The target was A-type ATP synthase subunit F from Methanococcoides burtonii.

Target sequence (residues written without a prefix): MELAVVGSSEFVTGFRLAGIKKIYEAKSDELESVVTKVLKDSDVGIFVIHEDDFNKLPEILRDTLSESVDPTVVTLGGTGESSNLREKIKQSVGVDLWK

Starting antibody Fv (heavy chain H: and light chain L:, each numbered sequentially): VH: EVQLVESGGGLVQPGGSLRLSCAASGFTFSKHRMNWVRQAPGKGLEWVGEIRKKASGYTTHYAESVKGRFTISRDDSKNSLYLQMNSLKTEDTAVYYCARLVTVFTRSLPLQIYLDPWGQGTTVTVSS VL: DIVMTQTPLSLSVTPGQPASISCKSSQSLSEFQQLLANNWVLQKPGQSPQRLIYEASNRLSGVPDRFSGSGSGTDFTLKISRVEAEDVGVYYCMQLGYPPTFGQGTKLEIK

The predicted pose of the binder on its target:
């Protein structure tokens, strides 16, 4: 079970530096295509996307993501997350993926 | 058994009003977007509008041909979908179907999005 | 709005022969939009539309193996390998993006 991150260069950089392997940098016009591909990746158990990017998706796709159990979809809000990404993800999914 | 049953159709004069109902059974109604689709006599299918789930704020969207005249609502406690039609025109004459939007997502199956089931339809005739 | 153009609009087929119905979108579709556009319904005479299920899902049976659907980009095709009398009716393609739109319909008849 792996974590995948989709988003802008600014959003994904912190995750890349934290050692996340499945990083999908996407511009706004690429978001729905990239998200669709990540949903089909059977190694991905947790899918992380910024709240702003999530809200740009077609509503049918947002509904699908919100109801998904496998992968579990985590939306992260705000800027300046830089510190303690690990703890924010742990709070969202209830487990520490870096142990 | 998943079912949708429309009712409330009839004969009405231009400028009149009519309210259609769609009774749902056999599934969790509140978890699905619902649609109205119509078919004029001898013609193809035309989307009328949709209403989304409570989690999406019950937002509605309409075909341009009916916008401002038709209102879609739902009552999740009664498993019912409604279409309020005002300022009816002769070109609104059609059989009106309700249809459920279904989203299927699993790791073993492709993501699928479709309309199923469709109701049997209720006929609206707008004539002087 | 995305216009879905069906061809042919009418099709007369000898039983046992193949049939093919084409549906073309008015614009290029993203991968997600293609998922929304690979949809077909059949309206048998005197009946309401019904979803045509032709994928490998055997738990939702009721659609013969004779039906197959394919498509990408702008072009979507429904094929019937051997037409039977029970296949008569009007076939509609549709796309479920906003706003949803339908093809004009293809009437399938038996010669």

All structures and outcomes here were predicted computationally, and none was tested by experiment.

## Variant 1

H:R52H, H:K53R, H:S56F and H:L111H were combined. H:R52 had formed a salt bridge with target E59, and H:K53 with D63 and E67; H:S56 had hydrogen-bonded to E59, and H:L111 had grazed T64. The result was a predicted loss against the starting design, which remained the parent. No reliable pose emerged, though disrupting two partners of E59 may have contributed.

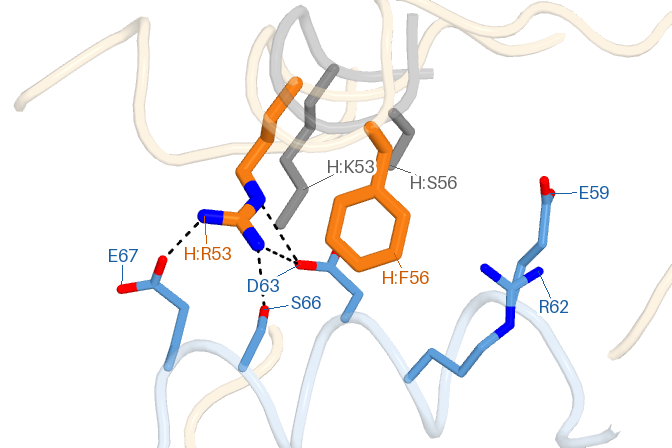
H:K53R and H:S56F near target E59, D63 and E67, with old side chains gray, new ones orange and target residues blue. In every panel, a dashed line is a polar contact in that particular model; the text counts only contacts that most of the models share.

## Variant 2

H:R52S, H:L101F and H:L111P replaced the arginine paired with E59, a leucine against I60 and another skimming T64. This slightly better predicted binder became the parent. H:S52 barely reached E59, which gained a hydrogen bond from H:T59, while H:F101 covered I60 and H:P111 grazed K40. The larger hydrophobic ring perhaps helped offset the lost salt bridge.

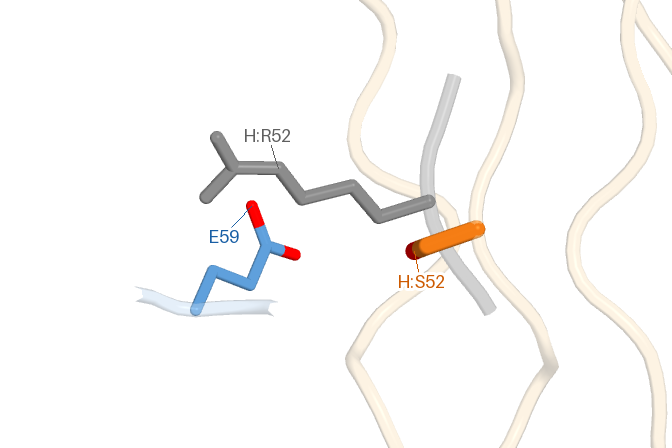
H:R52S beside target E59.

## Variant 3

H:R33Y, H:K53R and L:S30N altered, respectively, salt bridges to E59 and D63, a salt bridge to E67 and a hydrogen bond to E32. Predicted binding hardly moved, and the parent stayed. H:Y33 hydrogen-bonded to D63, H:R53 kept E67, and L:N30 held E32 while reaching S33. New packing may have balanced the lost charge pairing.

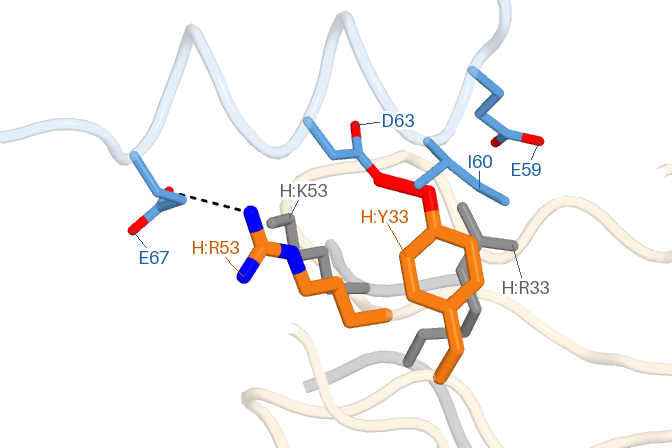
H:R33Y and H:K53R with target E59, I60, D63 and E67.

## Variant 4

H:R33Y and L:S30N returned with H:S56N, changing a serine that hydrogen-bonded to D63. The set was computed to be unfavorable and was dropped. Without a dependable pose, contacts could not explain why it differed from variant 3.

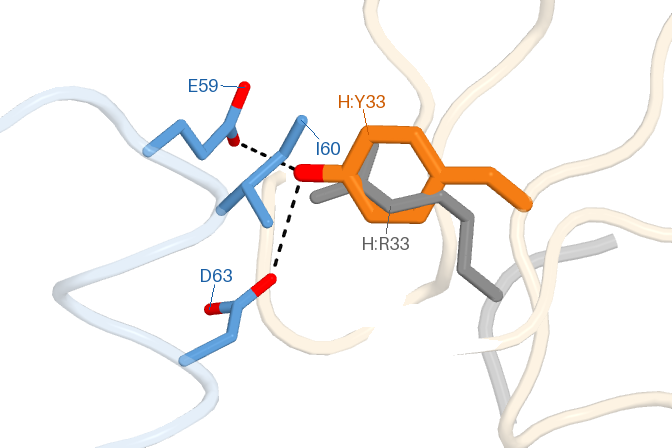
H:R33Y near target E59, I60 and D63.

## Variant 5

Next came H:K31H, H:R107N and L:L36Y. H:R107 had paired with D70 and lain against S42, V44 and G45; H:K31 had grazed E67, and L:L36 had touched I60. A large predicted loss left the parent in place. The pose was uncertain, but removing the charge facing D70 or crowding I60 could have been responsible.

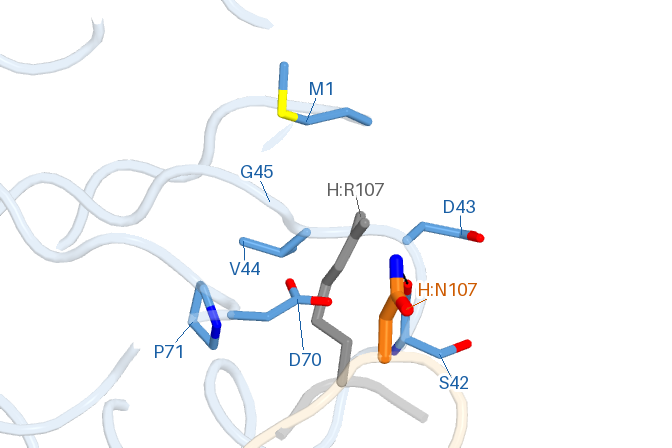
H:R107N among target S42, V44, G45 and D70.

## Variant 6

H:R33Q, H:S56H and L:F32I changed the arginine bridging E59 and D63, the serine bonded to D63, and a ring against E32, I60 and L61. By the model, this variant was far less likely to bind, and it was discarded. No trustworthy pose resulted; losing charge and aromatic surface together was a plausible cause.

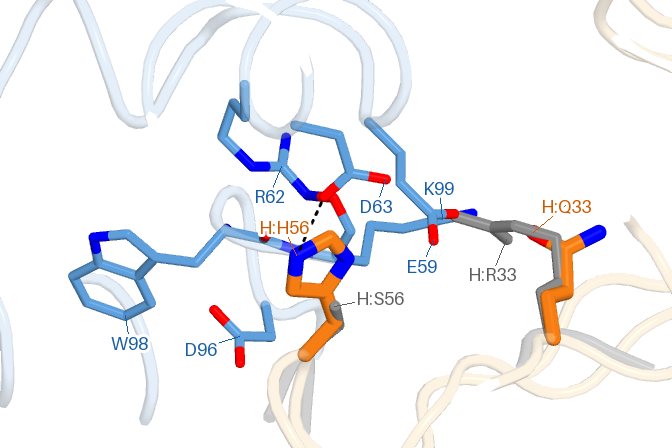
H:S56H and H:R33Q near target E59, R62 and D63, with the old binder laid onto the new pose.

## Variant 7

The mutations were H:K53R, H:S108T, H:P111F and L:N38R. H:K53 had touched D63 and paired with E67, H:P111 had grazed K40, and the others lacked steady contacts. A predicted gain made this the parent. H:R53 formed salt bridges with both acids, and H:F111 rested on T64; the other two remained unengaged. Arginine's broad charged group and phenylalanine's reach may both have helped, though neither was isolated.

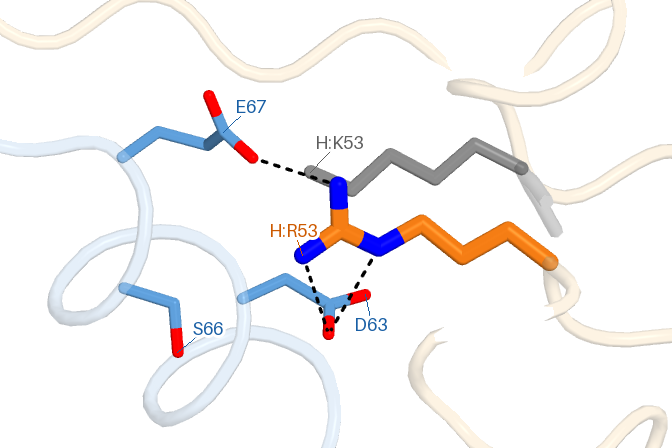
H:K53R with target D63, S66 and E67.

## Variant 8

H:R107K was paired with L:S30N. The arginine had hydrogen-bonded to the backbone of D41, S42 and V44 and formed a salt bridge with D70; the serine had bonded to E32. The pair was expected to enhance affinity greatly and was carried forward. H:K107 merely lay against D70, but L:N30 kept E32 and added S33, L:E31 gained a backbone hydrogen bond to S33, and H:F111 reached L39. Better seating of the light-chain loop was a possible reason.

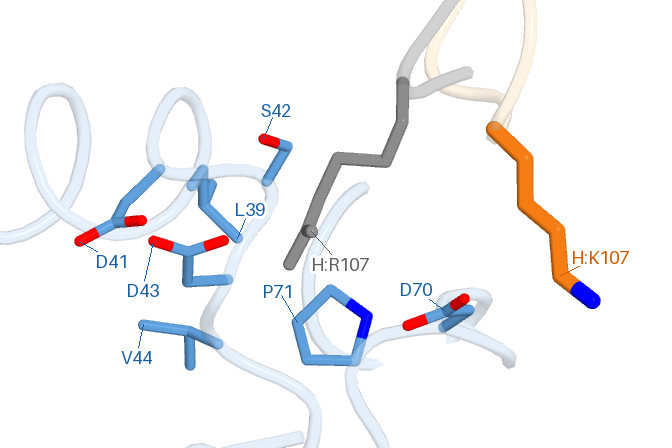
H:R107K among target D41, S42, V44 and D70.

## Variant 9

H:R33Y and H:F101L replaced a salt-bridge partner of E59 and the ring on I60. The change was computed to be roughly neutral and was not kept. H:Y33 hydrogen-bonded to D63 and H:L101 still covered I60, suggesting that either hydrophobic side chain could serve there.

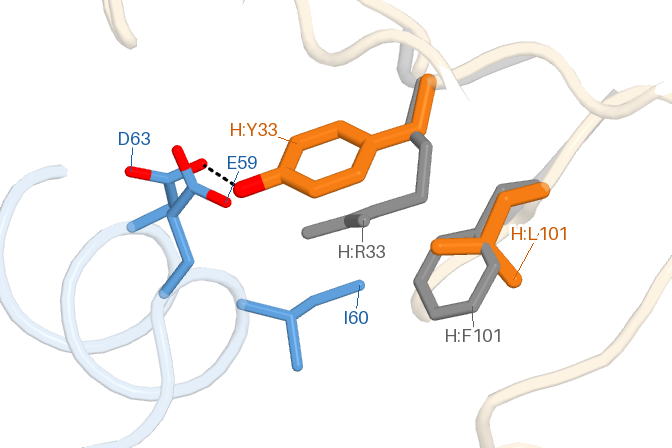
H:R33Y and H:F101L beside target E59, I60 and D63.

## Variant 10

H:R33Y was tried with H:T103I and L:E31P. H:R33 had paired with E59, and H:T103 had skimmed I60 and T64. L:E31 had bonded to S33, touched T36 and K37, and formed a salt bridge with K40. This much poorer predicted binder was set aside. H:Y33 bonded to D63 and H:I103 met I60, but L:P31 retained only packing against S33. Proline lacks both a charge and a backbone NH, which probably suited this polar patch poorly.

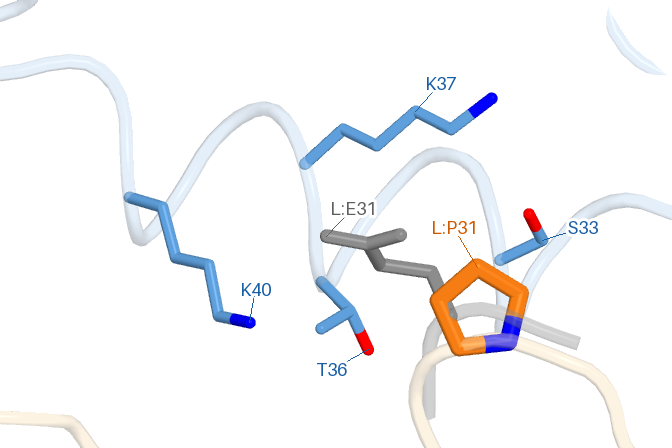
L:E31P with target S33, T36, K37 and K40.

## Variant 11

H:R53Y, H:T103I, H:F111P and L:N30S came together. H:R53 had bridged D63 and E67, H:T103 had grazed I60 and T64, H:F111 had covered L39 and T64, and L:N30 had engaged E32 and S33. The predicted loss was large, so the parent stood. H:Y53 hydrogen-bonded to E67, H:I103 remained marginal, H:P111 touched only K40, and L:S30 lost S33. Weakening several patches at once likely added up.

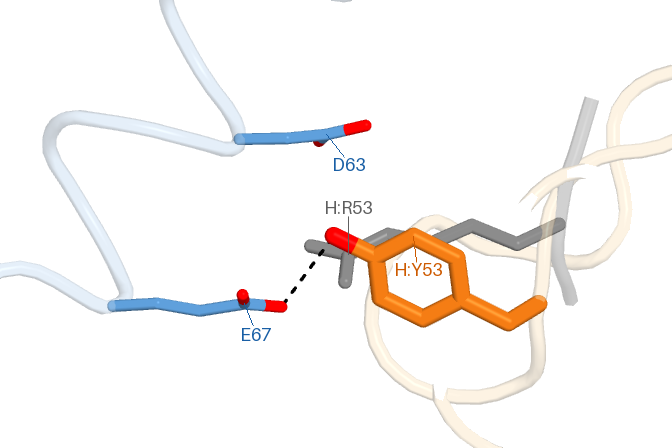
H:R53Y beside target D63 and E67.

## Variant 12

H:R33Y, H:S52R and H:S56N changed three neighbors of E59: H:R33 had paired with it, H:S52 had barely reached it, and H:S56 had hydrogen-bonded to it and D63. Computed to be favorable, the combination became the parent. H:R52 took over the E59 salt bridge, H:Y33 touched I60 and bonded to D63, and H:N56 preserved both hydrogen bonds. Tyrosine may pay off when a nearby arginine satisfies E59, a pairing that earlier H:R33Y variants lacked.

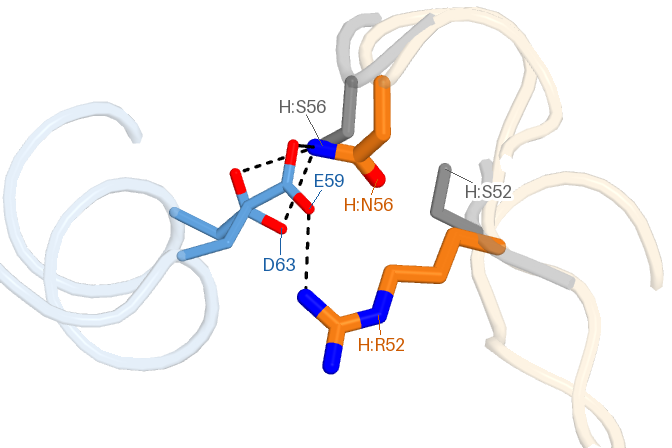
H:S56N and H:S52R with target E59 and D63.

## Variant 13

H:K107R and L:N30S replaced the lysine paired with D70 and the asparagine contacting E32 and S33. They were expected to reduce affinity sharply and were not retained. H:R107 added hydrogen bonds to the target backbone, yet L:S30 lost S33, L:E31 lost its bond there, and H:F111 left L39 and K40. Extra hydrogen bonds apparently could not compensate for poorer seating elsewhere.

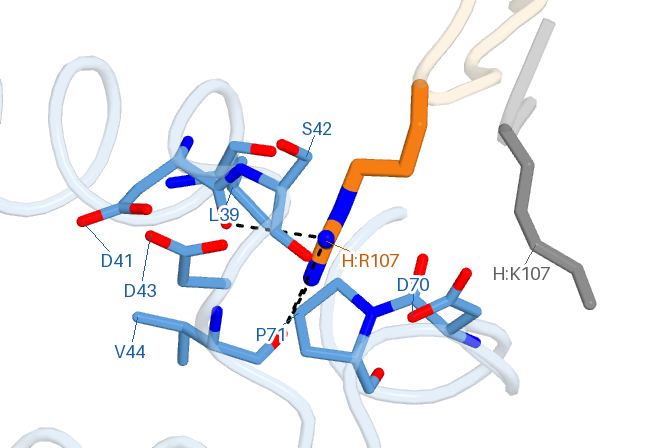
H:K107R among target L39, D41, S42, V44 and D70.

## Variant 14

H:Y33R, H:R53K and H:K107R altered the tyrosine on I60 and D63, the arginine bridging D63 and E67, and the lysine on D70. Predicted affinity was essentially unchanged, as was the parent. H:R33 paired with E59, H:K53 held both acids, and H:R107 again bonded to the backbone. Tolerance of H:R107 here pointed to L:N30S as the likelier liability in variant 13.

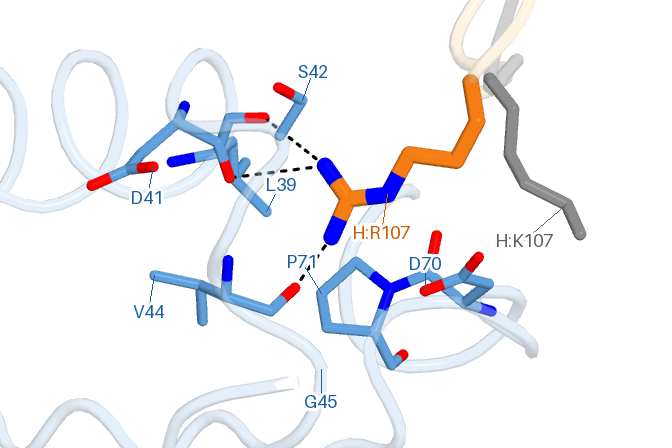
H:K107R near target L39, D41, V44 and D70.

## Variant 15

This set comprised H:F105N, H:F111L, H:L115F and L:Q34E. H:F105 had covered L39, T64 and P71, and H:F111 had covered L39, K40, L61 and T64; the others had no stable contacts. The model judged it less likely to bind, and it was dropped. H:N105 kept only T64 and H:L111 only L39, suggesting that smaller side chains underfilled this largely nonpolar surface.

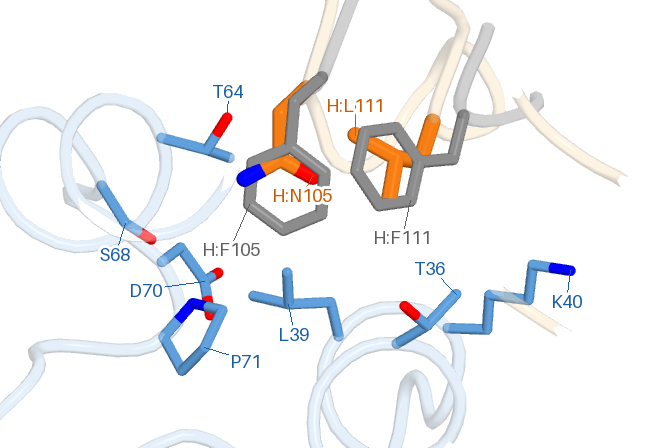
H:F111L and H:F105N with target L39, K40, T64 and P71.

## Variant 16

H:K54R, H:T103I and L:N30S changed a lysine without steady contacts, the threonine skimming I60 and T64, and the asparagine on E32 and S33. The trio was computed to be strongly unfavorable and was discarded. H:R54 stayed unengaged and H:I103 met I60, while S33 contacts and some H:F111 packing disappeared. The resemblance to variant 13 again implicated L:N30S, without clearing H:T103I.

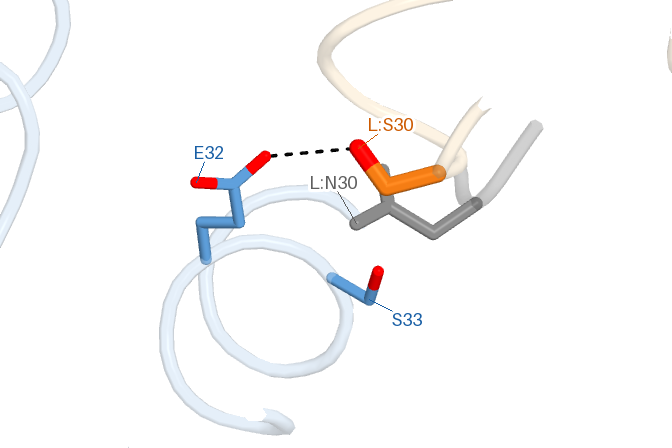
L:N30S beside target E32 and S33.

## Variant 17

H:T103I, H:F105N, H:T106K and H:F111L replaced both rings on L39 and T64, along with two threonines making little or no contact. A predicted loss followed, and the parent stayed. H:I103 met T64, but H:N105 only brushed the surface, H:L111 kept just L39, and H:K106 found no partner. As in variant 15, reduced aromatic packing was a likely cause.

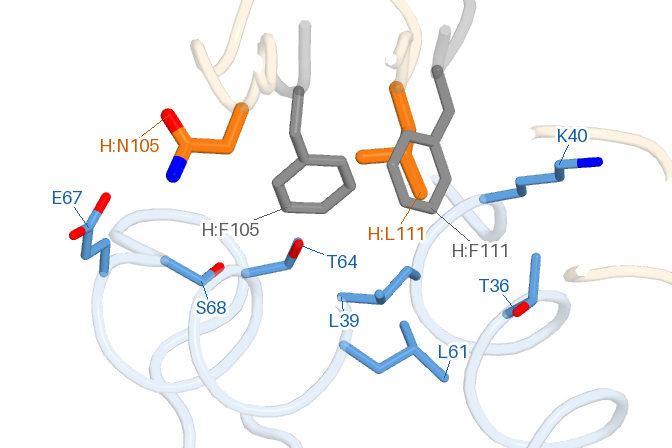
H:F111L and H:F105N near target L39, K40, L61 and T64.

## Variant 18

H:N56H, H:K107Y, L:Q33Y and L:L36Y were introduced together. H:N56 had bonded to E59 and D63, H:K107 had paired with D70, and the light-chain residues had grazed E32 and I60, respectively. This was a far poorer predicted binder and was not kept. No reliable pose was found, so crowding and lost charge remained conjectures.

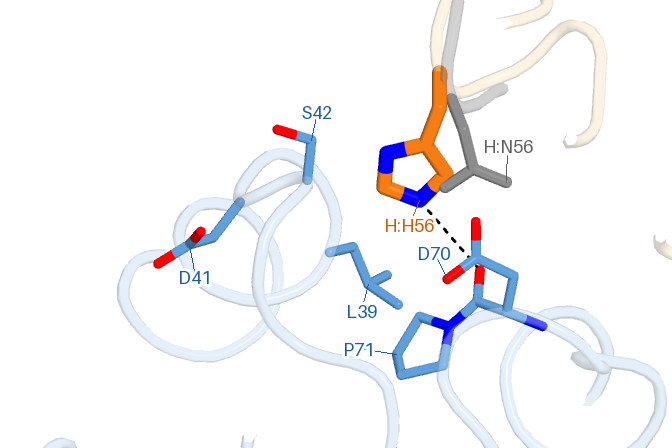
H:N56H near target L39, D41, S42 and D70, with the old binder laid onto the new pose.

## What the predictions favored

Variant 12 was the best overall, a far better predicted binder than the start.

Its sequence: VH: EVQLVESGGGLVQPGGSLRLSCAASGFTFSKHYMNWVRQAPGKGLEWVGEIRRKANGYTTHYAESVKGRFTISRDDSKNSLYLQMNSLKTEDTAVYYCARFVTVFTKTLPFQIYLDPWGQGTTVTVSS VL: DIVMTQTPLSLSVTPGQPASISCKSSQSLNEFQQLLARNWVLQKPGQSPQRLIYEASNRLSGVPDRFSGSGSGTDFTLKISRVEAEDVGVYYCMQLGYPPTFGQGTKLEIK

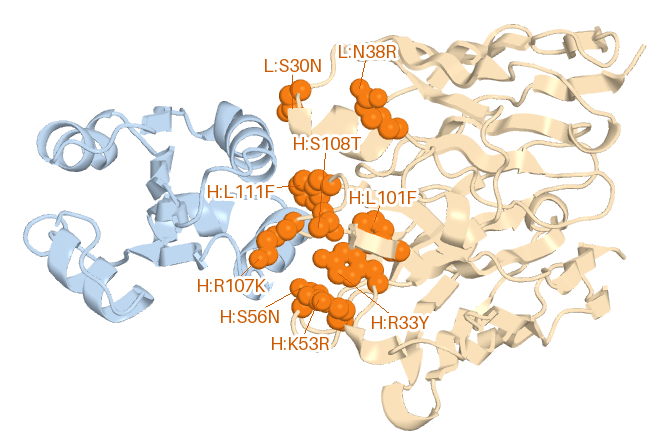
The whole final complex, with the target pale blue, the binder pale orange and side chains differing from the start as orange spheres.

The predictions favored positive charges and hydrogen-bond donors facing the target's acidic helix: H:R52 at E59, H:R53 at D63 and E67, and H:Y33 and H:N56 alongside. Target D70 appeared to suit a basic residue at H:107, with lysine retained and arginine tolerated in one combination.

Aromatic side chains covered the nonpolar surface, with H:F105 and H:F111 around L39 and T64, and L:F32 against P58, I60 and L61. At H:101, either phenylalanine or leucine seemed adequate for I60. On the other helix, the model preferred L:N30 beside E32 and S33, and the acidic L:E31 reaching K40.

Because mutations came in groups, individual contributions remained inferences. The predictions argued against shrinking the aromatic contacts at H:105, H:111 and L:32, removing the charge at H:53 or H:107, returning L:30 to serine, or placing proline at L:31. Every variant with isoleucine at H:103, or a ring at H:56 or L:36, was also a predicted loss.